# Mutations in a nanobody directed at a Sphingomonas IclR-type protein

## The starting design

The starting design was a 112-residue nanobody (VHH), modelled against an IclR-type helix-turn-helix domain-containing protein from Sphingomonas. Both chains are numbered sequentially, without an antibody numbering scheme.

Target sequence: MTGGTPDSGAQDHDAPTRERLVQEARRSIIARRALTGRLPPAFIPDPALDFLKALYVAQAEGRGMSRRELCDQTTVAPSVAARWIGALVAEALAFERAGEVHLSAHGLSVVEDGMRAVIAATSDLP

Starting nanobody: EVQLVESGGGLVQAGGSLRLSCVASGITFSDNSMAWYRQPPGNERDWVATIFRRKKNYADSVKGRFTVSRDNAKNTLYLQMNSLEPEDTATYYCWDDNNRIWGQGTLVTVSS

Backbone model:
Amino acid sequence: MTGGTPDSGAQDHDAPTRERLVQEARRSIIARRALTGRLPPAFIPDPALDFLKALYVAQAEGRGMSRRELCDQTTVAPSVAARWIGALVAEALAFERAGEVHLSAHGLSVVEDGMRAVIAATSDLP
Amino acid sequence: EVQLVESGGGLVQAGGSLRLSCVASGITFSDNSMAWYRQPPGNERDWVATIFRRKKNYADSVKGRFTVSRDNAKNTLYLQMNSLEPEDTATYYCWDDNNRIWGQGTLVTVSS
């Protein structure tokens, strides 16, 4: 079979669907913005996780994101955003093609494992 | 027509080694992010390893036992699998992140 998006990795029969993992990423982005939107930019943590989650959501929509679109995901200074996008590419969590940033297979695995972990951790809360 | 063809699978005893190959045609993949996946019988495909430029990344289950590499002159991706365990039994696929294409797969069976 050609085409299609790769799966991130290990599964079991009770594992969340990809759609649920994507929705957890969307929830996480919204929650972080609600919290960090009240802070001056100097106090906002490095945005690498924001970028990975945004790229994951974009991939589910069948697209990548330009560097400019990624920078718009955060209020940190553009030079800070650019540095972290470069670091994701240098670590092969992402790659660039045709002016867009995409998750690599490794980056996809990292984000989906993270979303599974968040879902599992929060399912224990009363 | 971009194609990826895996080879090198087979039956091996636990503790043994195999090297898988994935030959690409219709592309030059030297700048591509390339990956290996595996699909155990009756299960979903699992990510195994990725290589992009000089960076290699591995699933925790294979770290220290498997090595991904490539030979750009031969347009070939490799997976060296050492200290094989029965749980490594799967069909192994190569994946090109940039072109979003799967190979046909090669079966590895590890007997106890």

The nanobody sat across a patch of helix, loop and strand. Its framework residue W47 lay against target helix residues A105, H106 and S109, while T50 and N57 of CDR2 hydrogen-bonded to H106. Also in CDR2, K55 formed a salt bridge with target E91, and F52 covered target A92 and F95. That phenylalanine, on a target strand, also met S33 of CDR1 and D97 and N98 of CDR3. Binder framework residues Y37, E44, D46, W95 and W102 reached the target's N-terminal segment.

All structures and changes in binding described here were computed, and none was measured. In each round, a script mutated the working design, meaning the best one so far. Mutations always refer to the binder.

## Round 1: N98Y

The N98Y variant was predicted to bind as tightly as the starting design, which was retained. In CDR3, N98 had touched target F95 and hydrogen-bonded through its backbone to target R97. Tyrosine kept both interactions, as a backbone bond need not depend on the side chain, and added contact with R97. Elsewhere, binder E44 and D46 lost contact with target Q11 and A10, respectively.

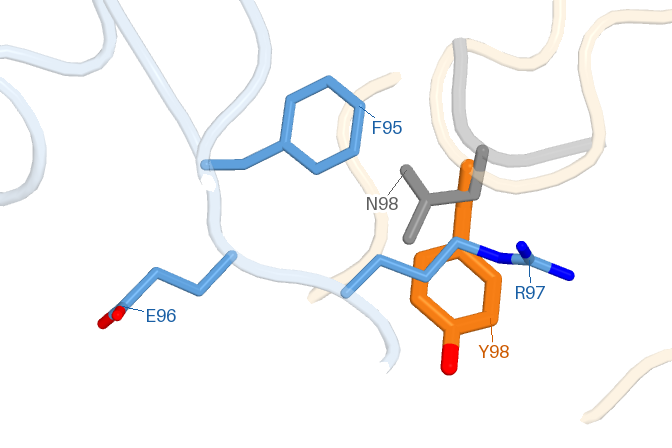
N98Y beside target F95, E96 and R97, with the old side chain in gray, the new one in orange and target residues in blue. Throughout, dashed lines are the polar contacts of just the one model drawn; the text follows the consensus of the predictions, so the two can differ.

## Round 2: F52L

Relative to the working design, F52L was predicted to bind better, and it was carried forward. Phenylalanine had contacted target A92 and F95, whereas leucine here met only A92. Binder N57 gained a hydrogen bond to the backbone of target E91, and the same peripheral contacts disappeared as in round 1. A smaller hydrophobic side chain may have let CDR2 settle more comfortably against the target.

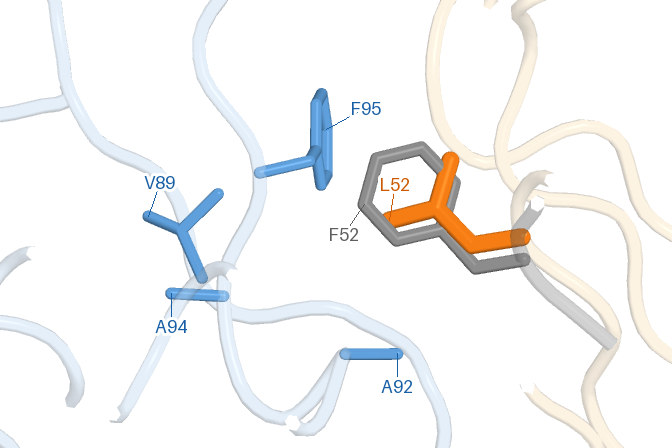
F52L with target V89, A92, A94 and F95.

## Round 3: K55I

The outcome of K55I was a large loss of predicted binding, and the mutation was discarded. Lysine had lain along target E91 and A92 and paired with the E91 carboxylate. The variant could not be placed reliably on the target. Isoleucine has neither the charge nor the reach of lysine, so loss of the salt bridge was a likely cause.

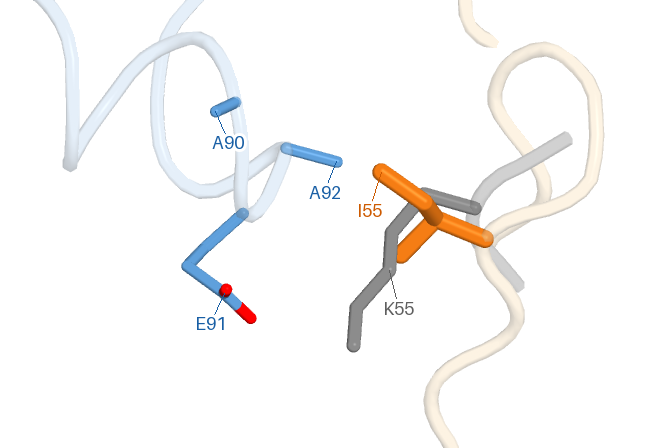
K55I with target A90, E91 and A92.

## Round 4: R100Y

R100Y gave a looser predicted binder than the working design and was not kept. The CDR3 arginine had only grazed target G3 and Q59, and tyrosine rested against target G4 instead. Glycine offers an aromatic ring little surface, but these contacts did not explain the decline.

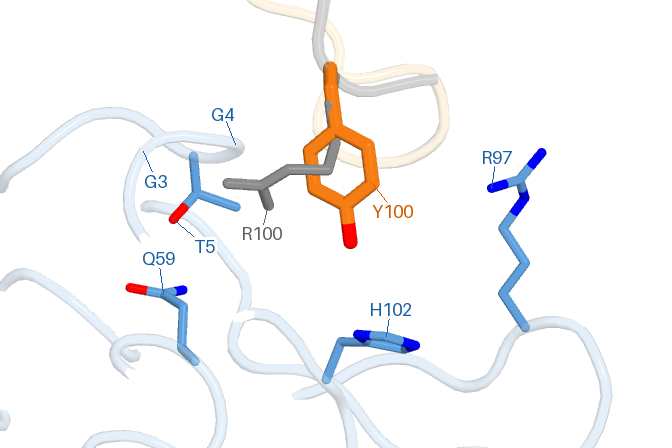
R100Y with target G3, G4, T5, Q59, R97 and H102.

## Round 5: L52D/D97L

Compared with the working design, L52D/D97L was expected to bind far worse, and it was rejected. No dependable binding arrangement emerged. Aspartate put a charge where binder L52 had met the nonpolar target A92. Leucine replaced binder D97, which had contacted target F95, S104 and A105 and hydrogen-bonded to the A105 backbone. Either exchange of polarity could have been responsible.

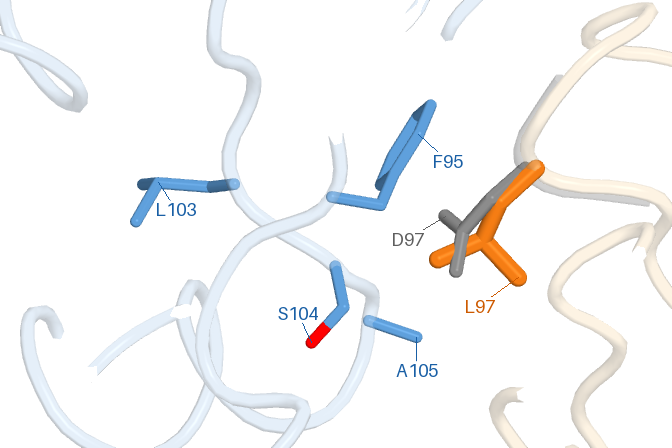
D97L, laid onto the earlier design's pose, with target F95, L103, S104 and A105.

## Round 6: A35Y/R53Y

A35Y/R53Y produced a large loss of computed binding, left the docking uncertain and was dropped. In CDR1, A35 had just brushed target A105, while R53 in CDR2 had no consistent partner. Tyrosine at 35 may have been too bulky so near the target helix, although neither mutation was tested alone.

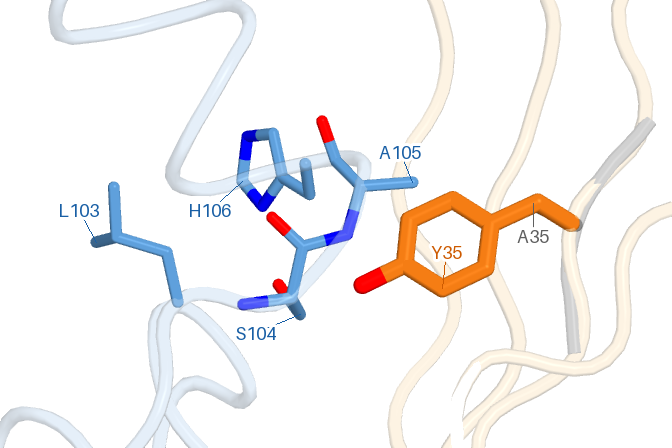
A35Y, laid onto the earlier design's pose, with target L103, S104, A105 and H106.

## Round 7: N57L

The N57L variant was predicted to be a far looser binder, so asparagine stayed. It had lain against target H106 and hydrogen-bonded to both that residue and the target E91 backbone. With leucine, no well-defined complex was obtained. Leucine cannot make those side-chain bonds, and its branched, nonpolar bulk may have fitted poorly between the polar groups.

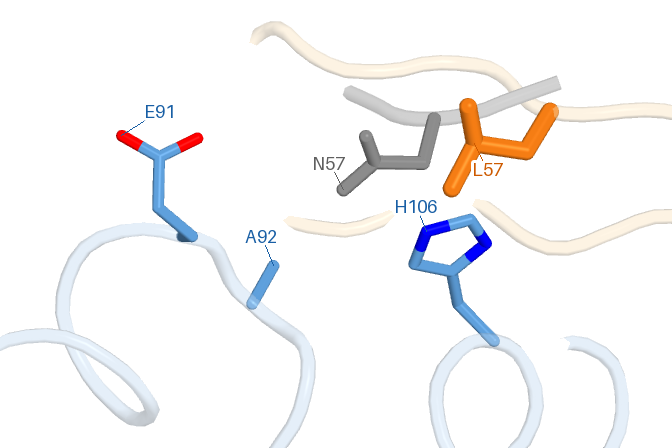
N57L with target E91, A92 and H106.

## Round 8: R100I

Relative to the working design, R100I was predicted to bind worse and was set aside. Arginine's faint contacts with target G3 and Q59 gave way to an equally faint one with target R97. As with tyrosine, a more hydrophobic residue found little to bury, though the reason for the loss remained unclear.

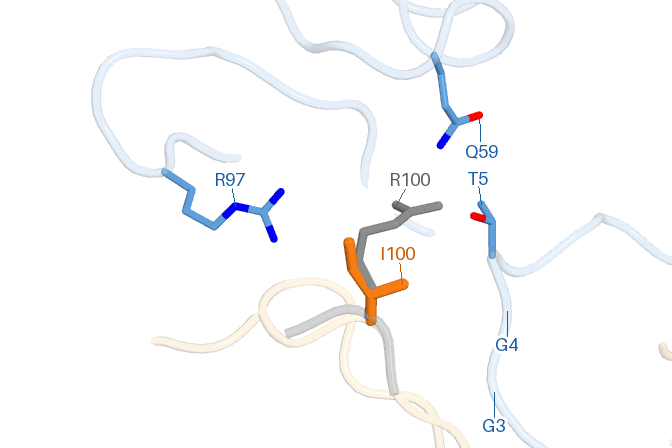
R100I with target G3, G4, T5, Q59 and R97.

## Round 9: N98A/R100L

The outcome of N98A/R100L was a steep fall in predicted binding, and neither mutation was kept. The model found no convincing placement. Alanine shortened the side chain that had met target F95, and leucine repeated the kind of hydrophobic substitution already disfavored at binder position 100. Their contributions could not be separated.

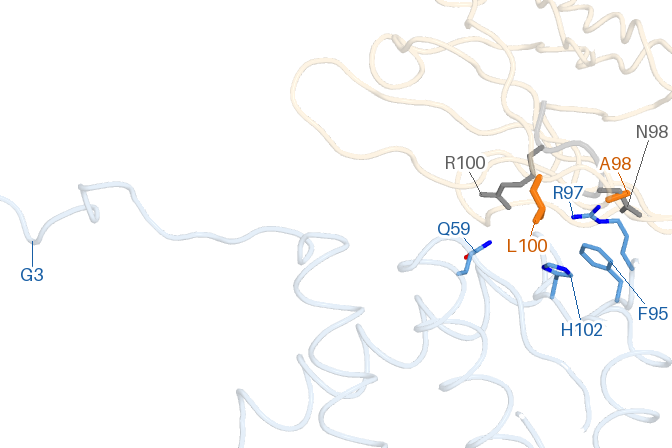
N98A/R100L with target G3, Q59, F95, R97 and H102.

## Round 10: T50V/R100K

T50V/R100K gave a much looser predicted binder, with no reliable orientation, and was rejected. In CDR2, T50 had touched target H106 and hydrogen-bonded to its backbone. Valine has nearly the same shape but no hydroxyl, while lysine preserved the charge at 100. The missing hydroxyl was therefore the likelier cause, though it was not isolated.

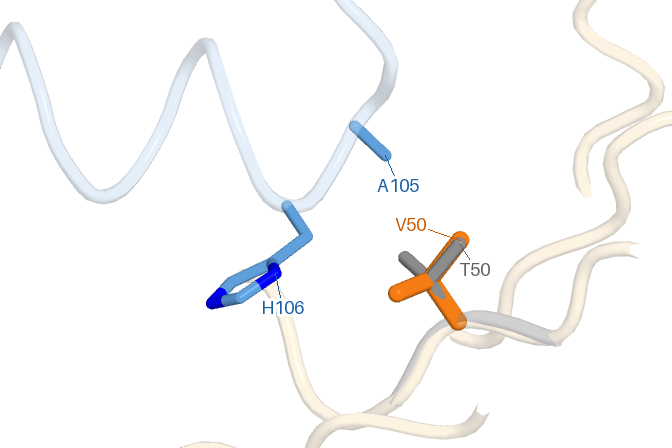
T50V, laid onto the earlier design's pose, with target A105 and H106.

## Round 11: T50R/N99L

Against the working design, T50R/N99L was expected to bind far worse and was discarded. Its position on the target was unresolved. Arginine put a long, charged chain where threonine had fitted against target H106, and leucine replaced a CDR3 asparagine that only skimmed target R97. Together with round 10, this suggested that binder position 50 suited a small polar residue, although both rounds included another mutation.

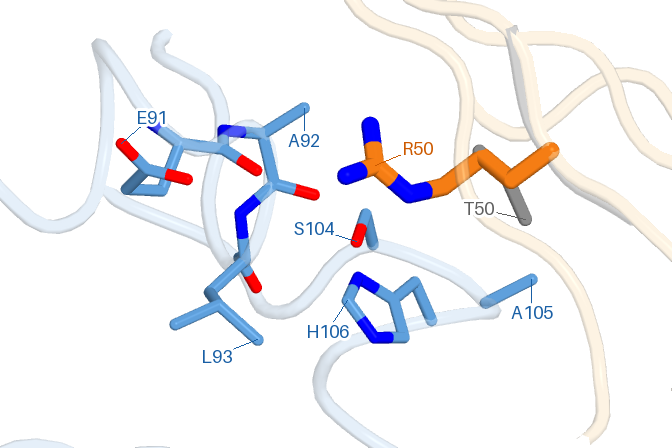
T50R, laid onto the earlier design's pose, with target E91, A92, L93, S104, A105 and H106.

## Round 12: N57A/R100E

The outcome of N57A/R100E was a gain in predicted binding, and both mutations entered the working design. Alanine gave up the asparagine's hydrogen bonds but still touched target H106. Glutamate exchanged arginine's marginal contacts for a salt bridge with target R97, replacing a like charge with a complementary one. That pairing plausibly helped, but neither mutation was tested alone. The hydrogen bonds at 57 were dispensable in this combination, which pointed toward shape as leucine's difficulty in round 7.

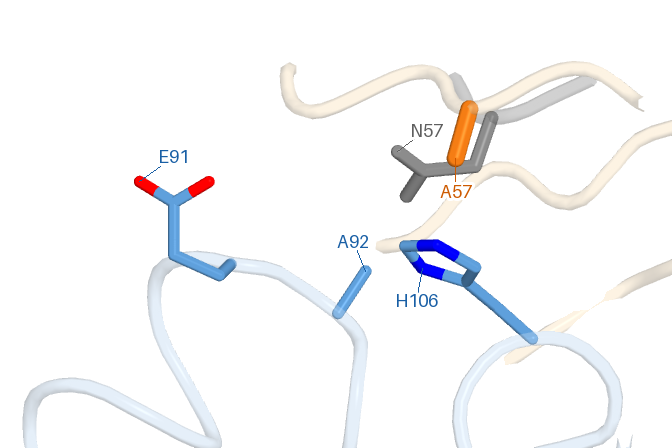
N57A with target E91, A92 and H106.

## Round 13: R53N/K56Q

The R53N/K56Q variant was predicted to bind about as tightly as the new working design and was not adopted. Neither CDR2 position engaged the target consistently, before or after mutation. Removing their positive charges thus appeared to matter little, in contrast to the loss of neighboring K55.

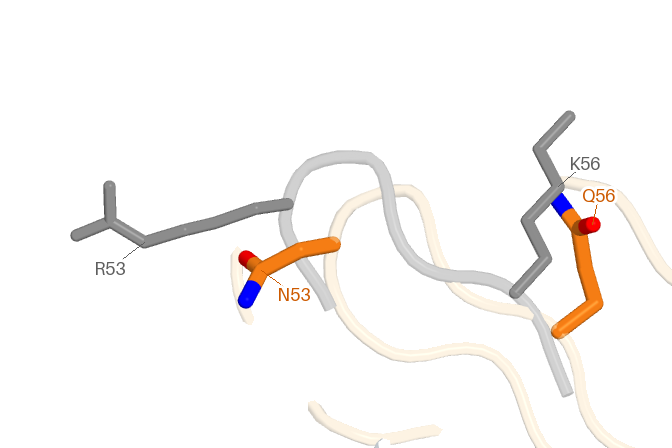
R53N/K56Q, with no target residue close enough to be drawn.

## Round 14: L52I/N98V

Relative to the working design, L52I/N98V was predicted to bind far worse and was rejected. Binder L52 by now contacted both target A92 and F95, but isoleucine reached only A92. Valine at 98 kept the F95 contact and the backbone bond to target R97, and also lay against R97. Branching nearer the backbone may have spoiled the fit at 52, although valine could also have contributed.

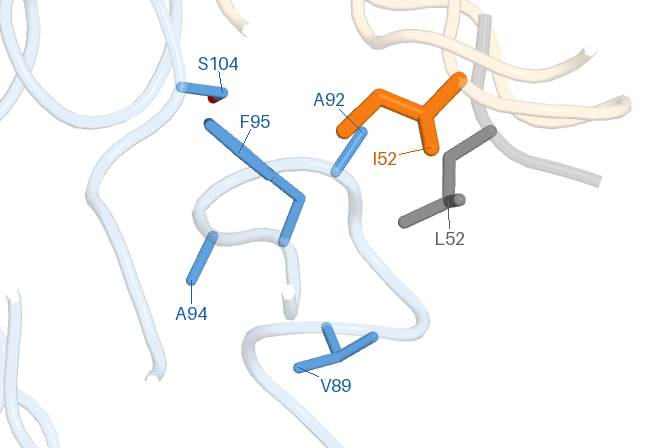
L52I with target V89, A92, A94, F95 and S104.

## Round 15: R53N

R53N alone brought no real change in predicted binding, and the working design stood. Like arginine, asparagine found no lasting partner on the target, in agreement with round 13. Binder W95 gained a contact with target G4, without evident benefit.

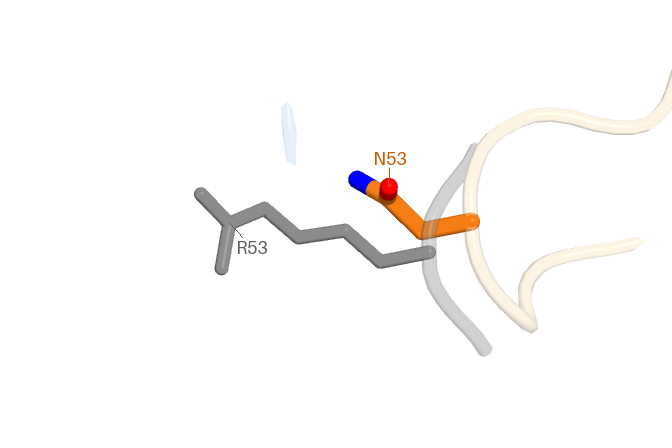
R53N, with no target residue close enough to be drawn.

## Round 16: L52I/N98D

L52I/N98D gave a far looser predicted binder and was not kept. Isoleucine again retained target A92 and lost F95. Aspartate preserved the contacts of N98, and binder D97 gained a backbone hydrogen bond to target R97. A large loss alongside two quite different residues at 98 cast suspicion on the shared L52I, without proving it responsible.

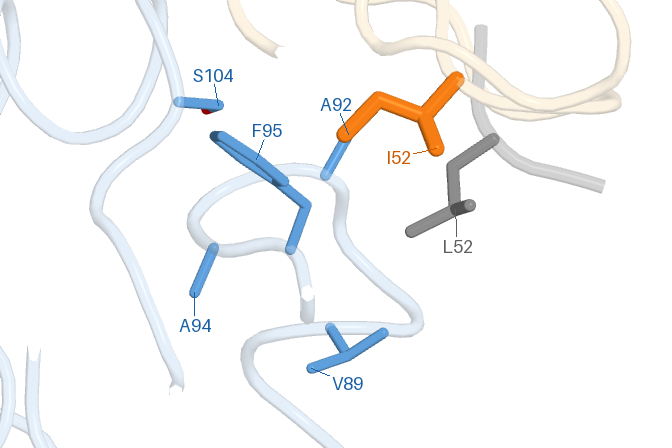
L52I alongside target V89, A92, A94, F95 and S104.

## Round 17: S30K/D31G

Compared with the working design, S30K/D31G was expected to bind about the same and was not taken up. These CDR1 positions made no persistent target contact in either form. This probably explained why adding a positive charge and removing a negative one had so little effect.

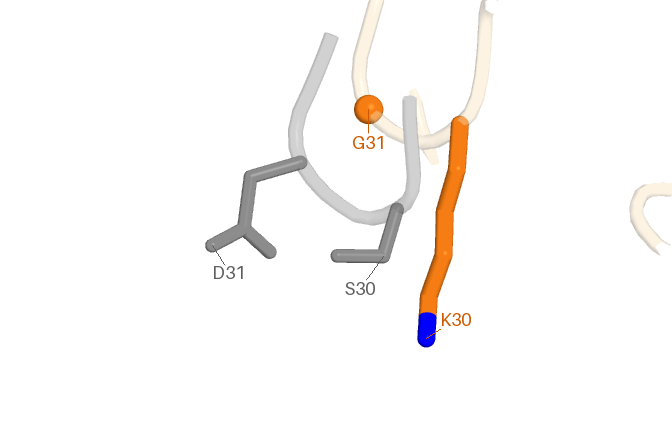
S30K/D31G, with no target residue close enough to be drawn.

## Round 18: L52T/N98S

The outcome of L52T/N98S was a large loss of predicted binding, and the pair was discarded. The complex could not be modelled with confidence. Both replacements were smaller and carried hydroxyl groups, and both original residues had contacted target F95. Poorer coverage of that ring, and of target A92 by position 52, was a plausible explanation.

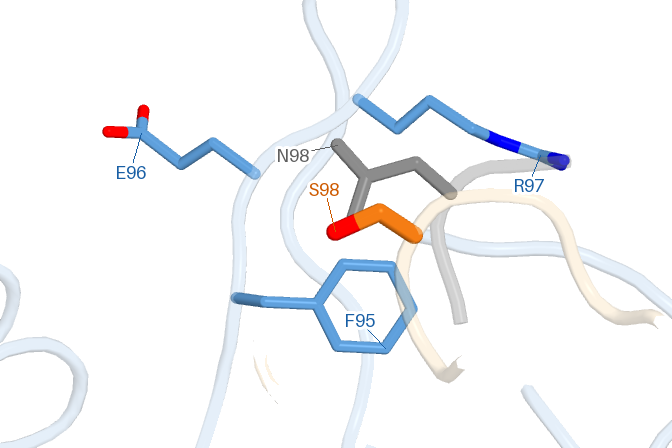
N98S with target F95, E96 and R97.

## Round 19: S30K

The S30K variant was predicted to bind as tightly as the working design, which remained unchanged. Neither serine nor lysine held a contact with the target, consistent with round 17.

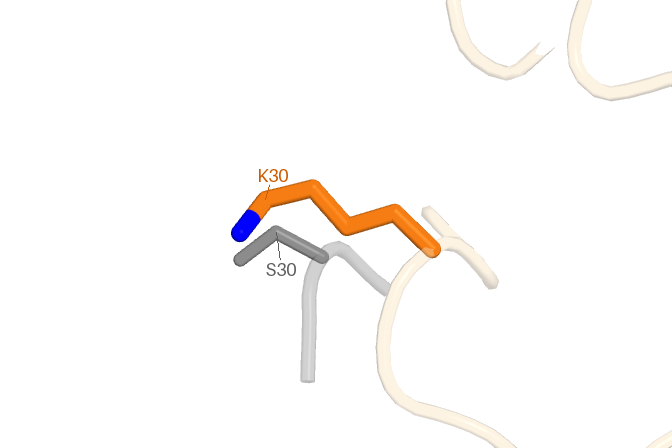
S30K, with no target residue close enough to be drawn.

## F52L/N57A/R100E and the preferences of the target

The best design overall carried F52L from round 2 and N57A/R100E from round 12. It was predicted to bind far better than the starting design, with moderate confidence in the modelled interface. It no longer made the original contacts with the target's N-terminal segment.

Final nanobody: EVQLVESGGGLVQAGGSLRLSCVASGITFSDNSMAWYRQPPGNERDWVATILRRKKAYADSVKGRFTVSRDNAKNTLYLQMNSLEPEDTATYYCWDDNNEIWGQGTLVTVSS

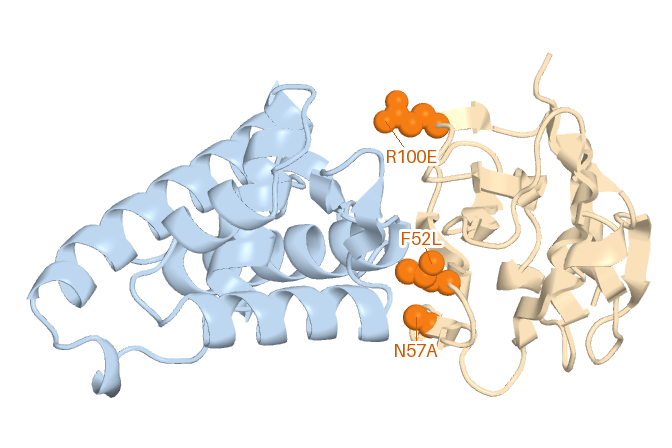
The final complex, with the target in pale blue, the binder in pale orange and the side chains that differ from the start as orange spheres.

The predictions favored a binder that covered target A92 and F95 with a hydrophobic side chain, and leucine at binder position 52 was the best tried. On either side, they favored complementary charges: binder K55 against target E91 and, on less direct evidence, binder E100 against target R97. Near target H106, they favored small residues, with a hydrogen-bonding threonine at 50 and, in combination with E100, alanine at 57. Binder D97 bonded to the target A105 backbone, and N98, for which tyrosine was tolerated, bonded through its backbone to target R97. Binder S33, Y37 and W47 completed the interface but were never varied. Positions 30, 31, 53 and 56 appeared to offer little gain.

The clearest substitutions to avoid, according to the predictions, were isoleucine at 55, leucine at 57, and tyrosine or isoleucine at 100. Paired mutations also argued, less firmly, against isoleucine or polar residues at 52, bulk at 35, and replacement of T50 or D97.